Designing a minibinder against a virulence factor domain-containing protein

The target is a virulence factor domain-containing protein, possibly just one domain of it, with the sequence MINIKIMYWKEIPVQILVEDSCIKRSVELDQRFQQAVDSIAMFDGSMGTDAYLDGWQWIESKSNMTLEIAIDKLTKYYNEGVPDNFVSNIRDQIKNGSRNESPGSIEKWINHDKPI

The starting design is a 93-residue minibinder with the sequence PNLRFKAKPYFEGDRLKIRFKVTDPDNPAIRVVVDAEYLPSGTWDVAILYRKEGRIKLAPYRLPGPADAAEGDPDEAAARLEPELREILEELL

Predicted structure:
Amino acid sequence: MINIKIMYWKEIPVQILVEDSCIKRSVELDQRFQQAVDSIAMFDGSMGTDAYLDGWQWIESKSNMTLEIAIDKLTKYYNEGVPDNFVSNIRDQIKNGSRNESPGSIEKWINHDKPI
Amino acid sequence: PNLRFKAKPYFEGDRLKIRFKVTDPDNPAIRVVVDAEYLPSGTWDVAILYRKEGRIKLAPYRLPGPADAAEGDPDEAAARLEPELREILEELL
Repeated sequence: MINIKIMYWKEIPVQILVEDSCIKRSVELDQRFQQAVDSIAMFDGSMGTDAYLDGWQWIESKSNMTLEIAIDKLTKYYNEGVPDNFVSNIRDQIKNGSRNESPGSIEKWINHDKPI
Repeated sequence: PNLRFKAKPYFEGDRLKIRFKVTDPDNPAIRVVVDAEYLPSGTWDVAILYRKEGRIKLAPYRLPGPADAAEGDPDEAAARLEPELREILEELL
């Protein structure tokens, strides 16, 4: 049994932390996710305000996968599964008032089942 | 650095957690989040999210805590942890 923590800024995943009783390992998702945080924070007015800091959130779950398998499956899920245009999609949602800032909201754009 | 801490302690079940928001009024680029959890072992499990050289970085720490932190005033627990976080941040930033 391992603990899995995914770090989001609002709806944007950026980092995966996996731990068992002995070790912790963390992996950054592709740089396009950090770039998305900066881009969306500038666009929605969060940058330089308290809203930017309030946006960071860990989402925790448990799994029977090994640390190595969990990291591999989750990084592939996000890095390969999130559409290239997801930043534009978020901007469109902000403009039309339909944005869901909650972690998990962009995962409906991924055509594969979440491994956890 | 002129670091300003704002602590928000809370409980998740029986577990004491604290989120610190850390800023510097003289340097707007410093905007840090620290998440701390008081463990049954009497230690703090700490994660620091900060920006350095244009990248968001995660720095984990395990810090000693007082035996009674979960039973005492959460605001006092935060105040006792703050000086050690300040020392760490002054080195990281």

The site on the target spans strands and helices. The strands present nonpolar Met7, Leu17, Trp56 and Trp58 among polar residues such as Gln15, Lys24, Glu28 and Glu60. The helices contribute Gln34, Asp38, Asp50, Tyr52, Leu53 and Asp54, and a loop adds Gly48 and Thr49. The binder meets this surface mainly with its own strands. Nothing here rests on measurement: every structure and every effect on binding is a prediction.

Trial 1 changes arginine 31 to lysine in a binder loop. The arginine lies against the target's Gly48 and Leu53 and hydrogen bonds to its Thr49 backbone. The predicted effect on binding, judged against the starting design, is neutral, and the change is not kept. Lysine retains only the Leu53 contact, and a salt bridge from binder Lys17 to target Glu60 also disappears, so the lost contacts seem to add little.

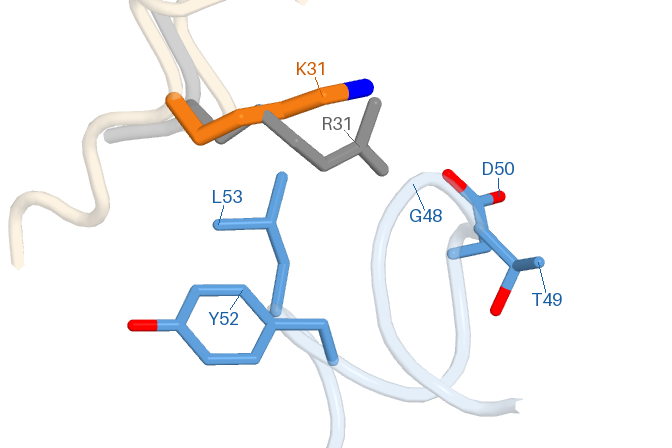
Arginine 31 to lysine near the target's Gly48, Thr49 and Leu53, with the old side chain gray, the new one orange and target residues blue. Only one of the repeated predictions is pictured each time, with dashes for its possible hydrogen bonds; the text follows the consensus of the predictions, so the two can differ.

Trial 2 changes isoleucine 56 to serine in the binder's fifth strand. The isoleucine rests against the target's Gln34 and Trp56, and its backbone hydrogen bonds to Gln34. The predicted verdict is unfavorable, and isoleucine stays. Serine keeps the backbone bond but loses the packing, and binder Arg51 loses its hydrogen bond to target Tyr52. A small polar side chain probably leaves the tryptophan poorly covered.

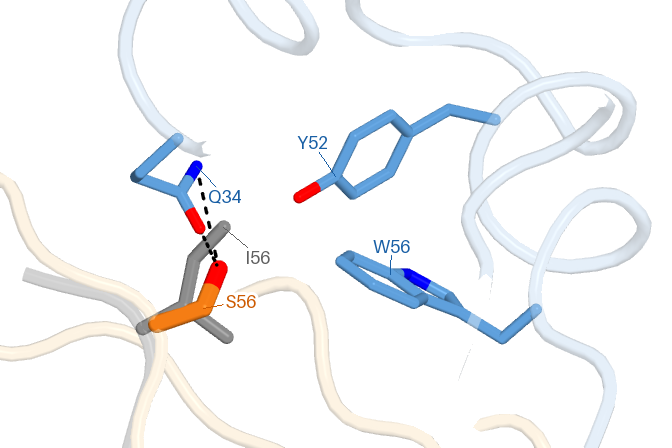
Isoleucine 56 to serine, with the target's Gln34, Tyr52 and Trp56.

Trial 3 changes aspartate 45 to serine and isoleucine 56 to glycine. Asp45, in the fourth strand, forms a salt bridge with the target's Lys24 but sits near its like-charged Glu19; Ile56 covers the target's Gln34 and Trp56. The modelled interaction is severely undermined, and both changes are dropped. The binder can no longer be placed reliably on the target. Glycine removes the packing side chain and may loosen the strand, though the lost aspartate could matter too.

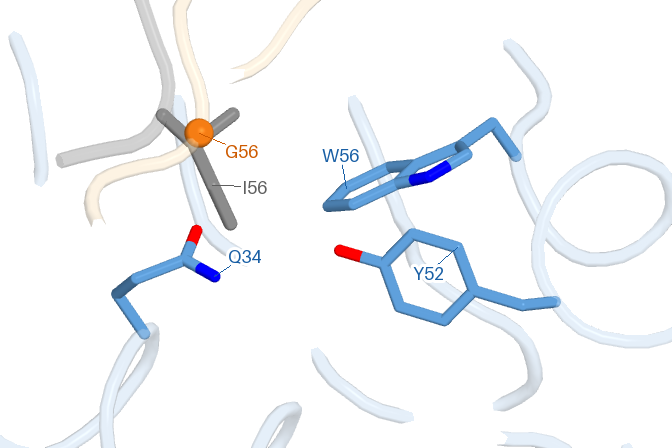
Isoleucine 56 to glycine, with the target's Gln34, Tyr52 and Trp56.

Trial 4 changes arginine 31 to glutamine, returning to the loop residue that touches the target's Gly48, Thr49 and Leu53. This binder is predicted to engage the target more tightly than the starting design does, and it becomes the best design so far. Glutamine preserves the Thr49 hydrogen bond and the Leu53 contact and now meets Tyr52, while binder Asp35 settles against target Trp58. A shorter, neutral amide may fit beside these uncharged residues better than arginine or lysine.

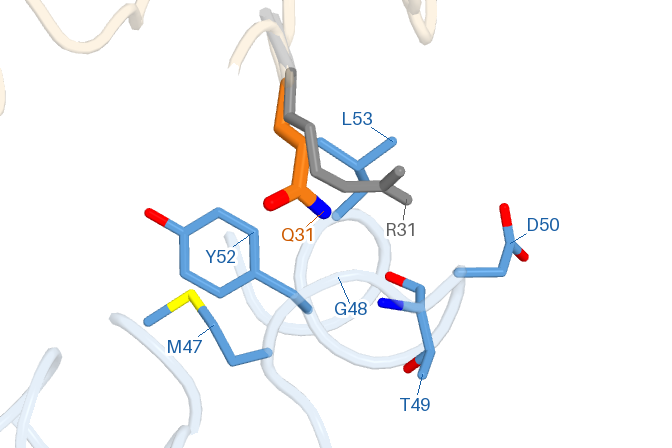
Arginine 31 to glutamine, with the target's Thr49, Tyr52 and Leu53.

Trial 5 changes proline 60 to leucine and glutamate 91 to arginine. Pro60, in the fifth strand, only grazes the target's Lys24, and Glu91, in the helix, has no lasting target contact. The pair is expected to make the binder superior to the best design so far, and both are carried forward alongside Gln31. Leucine brushes the target's Leu17 and Lys24, while arginine makes no lasting contact. Replacing proline may regularize the strand, and the charge reversal may suit an acidic target, but their contributions cannot be separated.

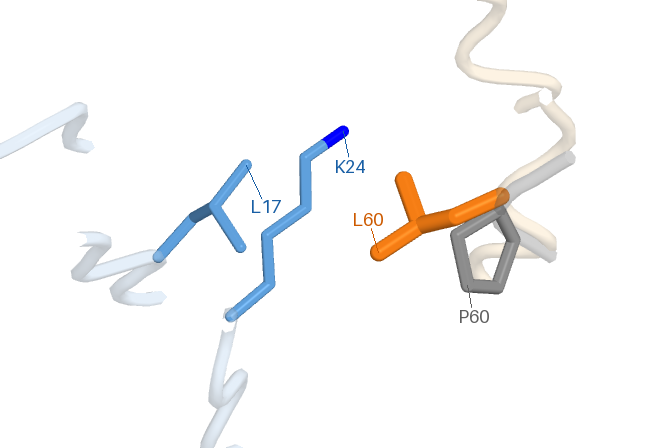
Proline 60 to leucine, with the target's Leu17 and Lys24.

Trial 6 changes serine 41 to aspartate, at a loop position without regular target contact. The computed effect on binding is neutral, so serine stays. Aspartate does not engage the target either, and firmer contact between binder Leu60 and target Leu17 brings no evident benefit.

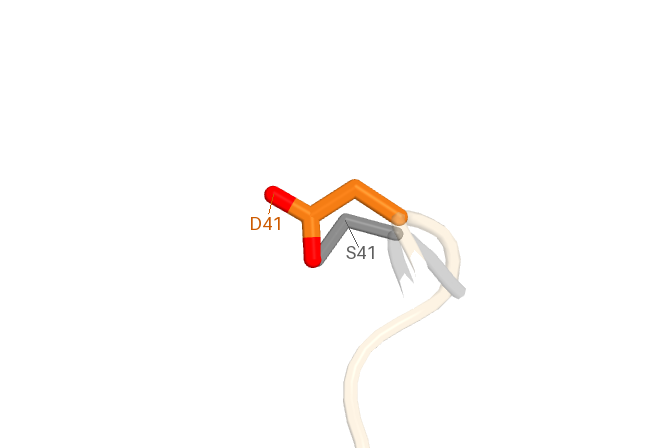
Serine 41 to aspartate, with no target residue close enough to draw.

Trial 7 changes glutamine 31 to histidine and arginine 55 to methionine. In the best design so far, binder Gln31 holds only its contact with target Tyr52, and Arg55, in the fifth strand, forms a salt bridge with target Glu28. The predicted verdict is strongly unfavorable, and neither change is kept. Histidine touches Tyr52 and Leu53, while methionine lies against the target's own Gln31. Losing the salt bridge is a plausible cause, although histidine may share the blame.

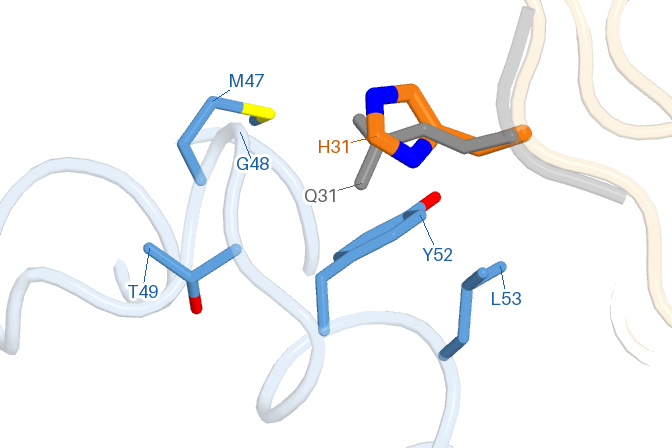
Glutamine 31 to histidine, with the target's Thr49, Tyr52 and Leu53.

Trial 8 changes leucine 49 to tyrosine and arginine 51 to phenylalanine, both in the fourth strand. Leu49 nestles against the target's Met7 and Trp56, while Arg51 pairs with its Asp38 and hydrogen bonds to its Tyr52. The modelled interaction is badly undermined, and the pair is discarded. Tyrosine extends its reach to the target's Val14, Gln15 and Trp58 and hydrogen bonds to Gln15, but phenylalanine finds no stable partner. The added contacts apparently cannot offset the lost arginine, or the larger ring itself crowds the interface.

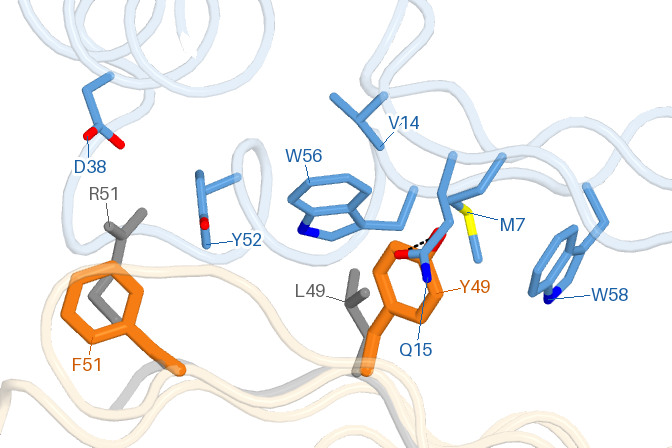
Leucine 49 to tyrosine and arginine 51 to phenylalanine, with the target's Met7, Gln15, Asp38, Tyr52 and Trp56.

Trial 9 changes glutamate 71 to alanine, in a loop where it has no consistent target partner. This binder is predicted to engage the target about as tightly as the best design so far, and glutamate stays. Alanine finds no partner either, so this charge seems unimportant for binding.

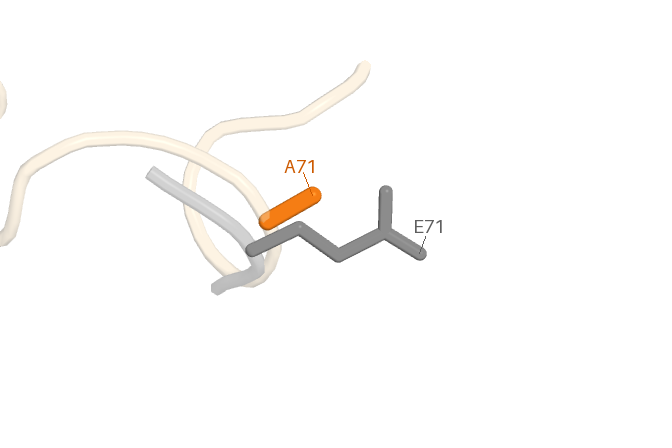
Glutamate 71 to alanine, with no target residue near enough to show.

Trial 10 changes glutamate 87 to arginine, at a helix position that makes no sustained contact with the target. The change is expected to leave the binder on par with the best design so far, and it is not kept. Arginine also stays off the target, suggesting that extra positive charge on the helix is not automatically useful.

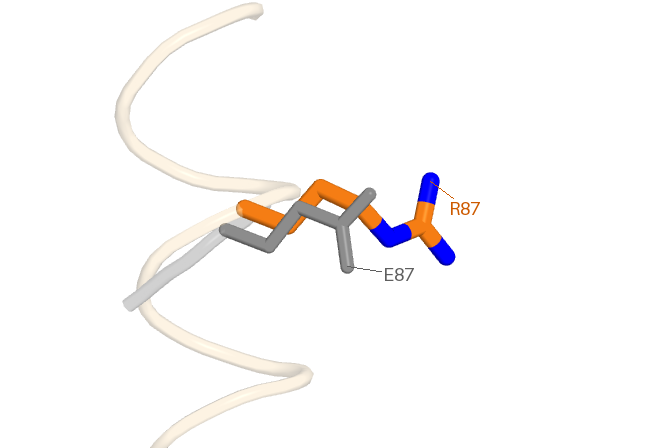
Glutamate 87 to arginine, with no target residue in drawing range.

Trial 11 changes isoleucine 56 to threonine, again at the residue resting against the target's Gln34 and Trp56. The predicted effect on binding is neutral, and isoleucine remains. Threonine gives up packing against Gln34 but keeps the backbone hydrogen bond and the Trp56 contact. Like isoleucine, it branches at the beta carbon, and its methyl group probably supplies the cover that serine and glycine lack.

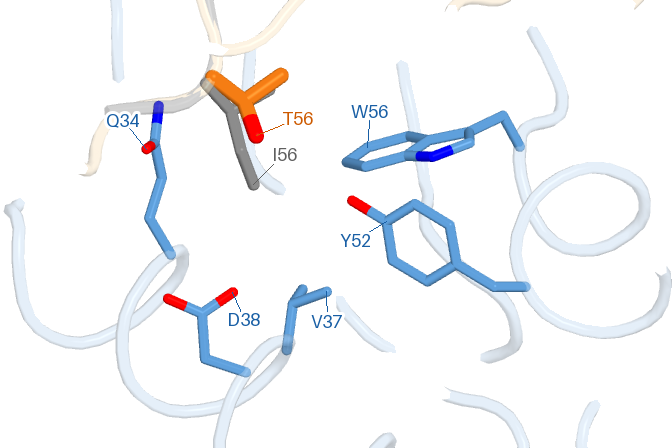
Isoleucine 56 to threonine, with the target's Gln34, Tyr52 and Trp56.

Trial 12 changes glutamine 31 to methionine and leucine 58 to alanine. Binder Gln31 touches the target's Tyr52, and Leu58, in the fifth strand, lies against its Gln15 and Trp58. The computed verdict is strongly unfavorable, and both changes are dropped. Methionine reaches Gly48, Tyr52 and Leu53, while alanine retains only Trp58. Elsewhere, binder Asp45 gains a salt bridge to target Lys5, and binder Glu37 comes near the like-charged target Glu60. Shrinking the leucine may leave a gap and shift the interface, but methionine's part is not isolated.

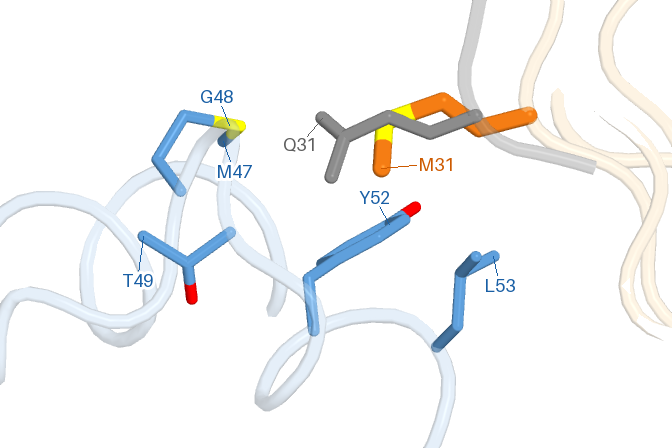
Glutamine 31 to methionine, with the target's Gly48, Tyr52 and Leu53.

Trial 13 changes alanine 70 to proline, at a loop position lacking any steady partner on the target. The modelled interaction is essentially undisturbed, and alanine stays. Proline adds no contact, and the loop presumably accommodates its rigid ring.

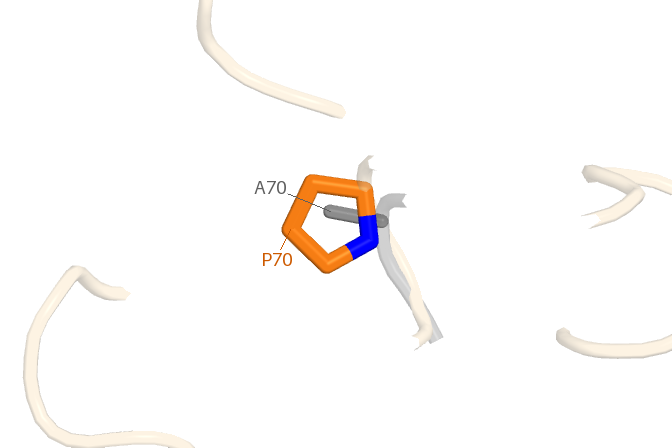
Alanine 70 to proline, with no target residue close enough to draw.

Trial 14 changes aspartate 35 to serine in the third strand. The aspartate both hydrogen bonds to the target's Trp58 and lies against it. This binder is predicted to engage the target less tightly than the best design so far, so aspartate is retained. Serine only skims the tryptophan, and a new hydrogen bond from binder Arg19 to the target's Leu53 backbone does not compensate. The carboxylate probably accepts a hydrogen bond from the indole nitrogen that the shorter serine cannot reach.

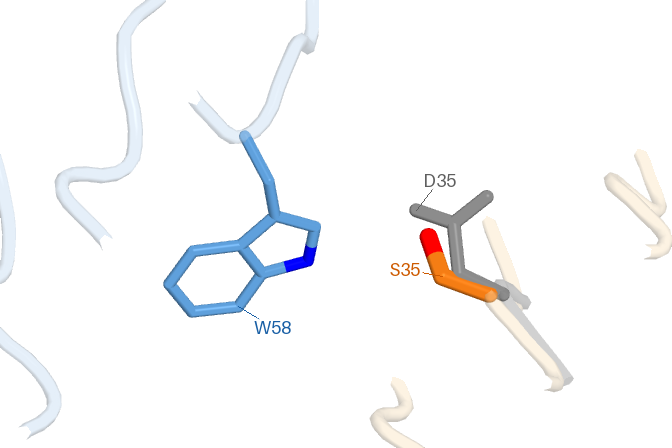
Aspartate 35 to serine, with the target's Trp58.

Trial 15 changes leucine 60 to isoleucine, where leucine lightly touches the target's Leu17 and Lys24. The change is expected to leave the binder on par with the best design so far, and leucine stays. Isoleucine sits more firmly against both residues, so snugger packing here appears to matter little.

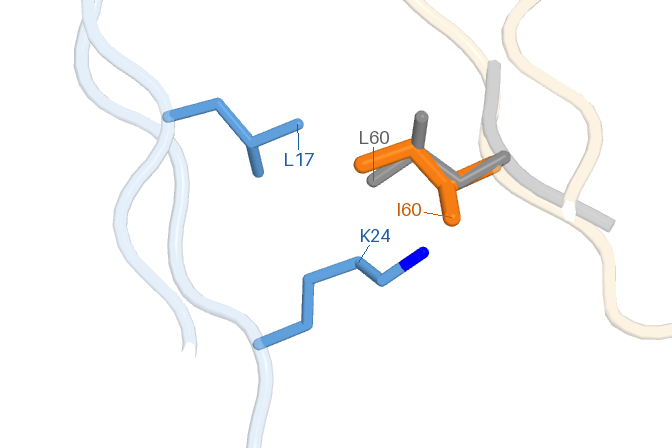
Leucine 60 to isoleucine, with the target's Leu17 and Lys24.

Trial 16 changes leucine 49 to tyrosine and arginine 51 to tyrosine. Leu49 contacts the target's Met7 and Trp56, and Arg51 bonds to its Asp38 and Tyr52. The predicted effect is a large reduction in binding, and neither change is kept. Tyr49 touches Met7 and Trp58 but not Trp56, Tyr51 hydrogen bonds to Asp38, and binder Lys17 loses its salt bridge to target Glu60. A neutral hydroxyl may be a poor substitute for arginine's charge, but this trial shares Tyr49 with trial 8, so either position could be responsible.

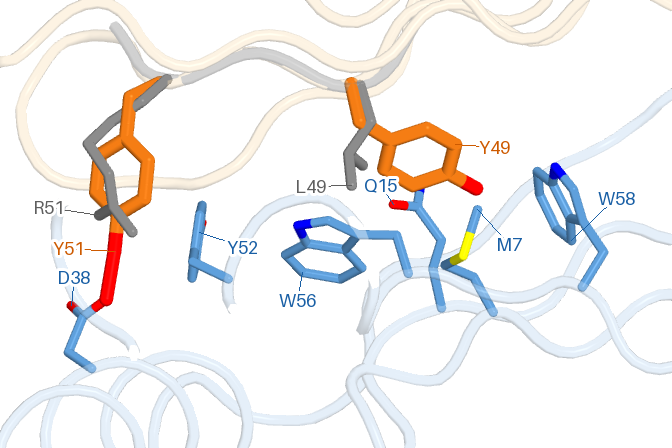
Leucine 49 and arginine 51 each to tyrosine, with the target's Met7, Asp38, Tyr52, Trp56 and Trp58.

Trial 17 changes alanine 47 to tyrosine in the fourth strand, where alanine just reaches the target's Trp58. The predicted verdict is neutral, and alanine remains. Tyrosine hydrogen bonds to the target's Lys5 and Lys24 and lies against its Leu17 and Trp58. There is evidently room for a ring, but the contacts do not explain why it brings no gain.

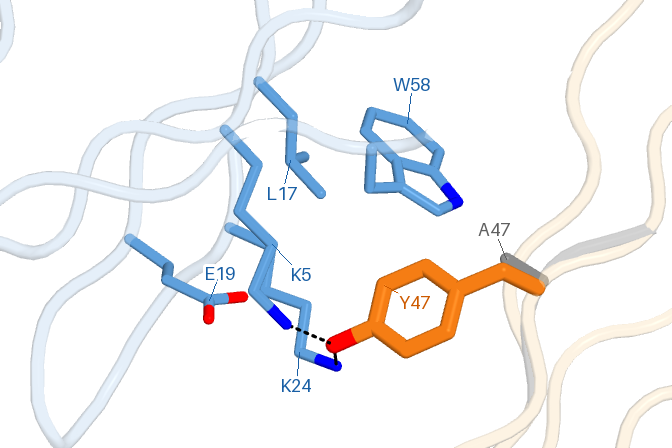
Alanine 47 to tyrosine, with the target's Lys5, Leu17, Lys24 and Trp58.

Trial 18 changes tyrosine 38 to phenylalanine, at a third-strand position with no persistent target contact. The modelled interaction is undisturbed, and tyrosine stays. Phenylalanine makes no such contact either, so the hydroxyl seems dispensable for binding.

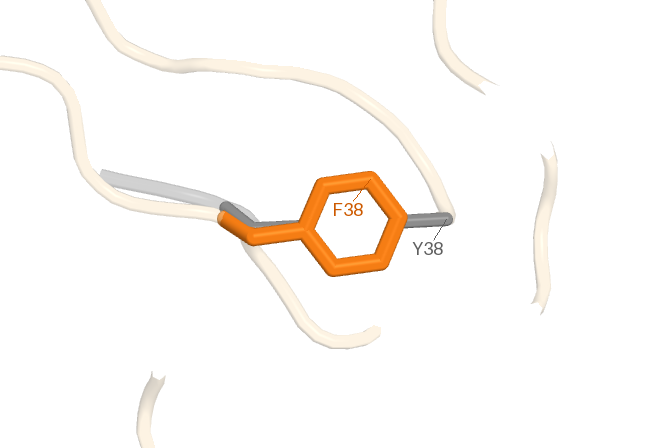
Tyrosine 38 to phenylalanine, with no target residue near enough to show.

The best design overall comes from trial 5 and carries arginine 31 to glutamine, proline 60 to leucine and glutamate 91 to arginine. It is predicted to bind far better than the starting design, with a confidently modelled interface. Its sequence is PNLRFKAKPYFEGDRLKIRFKVTDPDNPAIQVVVDAEYLPSGTWDVAILYRKEGRIKLALYRLPGPADAAEGDPDEAAARLEPELREILERLL

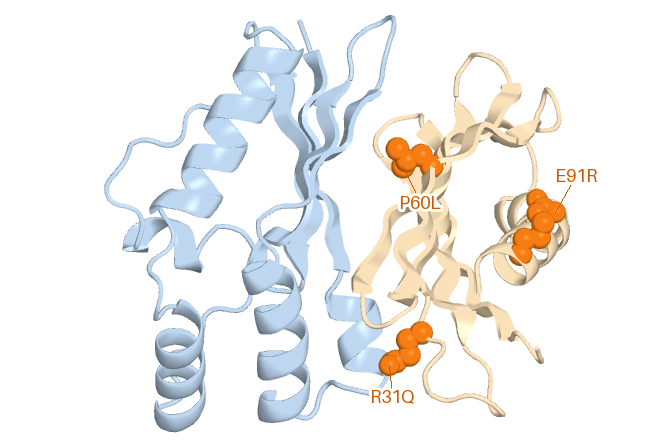
The whole final complex, with the target pale blue, the binder pale orange and side chains that differ from the start as orange spheres.

The predictions favor a binder that covers the target's tryptophans and answers its nearby acidic residues. The clearest evidence supports a beta-branched isoleucine or threonine at binder position 56 against target Trp56, aspartate at 35 to hydrogen bond with target Trp58, and glutamine rather than arginine or lysine at 31 beside target Tyr52. Paired changes suggest, less directly, keeping leucines at binder positions 49 and 58 against the target's Met7, Trp56 and Trp58, and arginines at 51 and 55 opposite its Asp38 and Glu28. Binder Lys21 also pairs with target Asp50 and Asp54, though it goes untested. Leucine or isoleucine serves at binder position 60, with the benefit over proline seen only together with Arg91.

The predictions argue against serine at binder positions 35 or 56, against aromatic rings at 49 and 51 together, and against the combinations that strip the side chain from 56 or 58 or the charge from 55. Extra contacts at 47 or 60, like the single changes away from the interface, bring no predicted gain.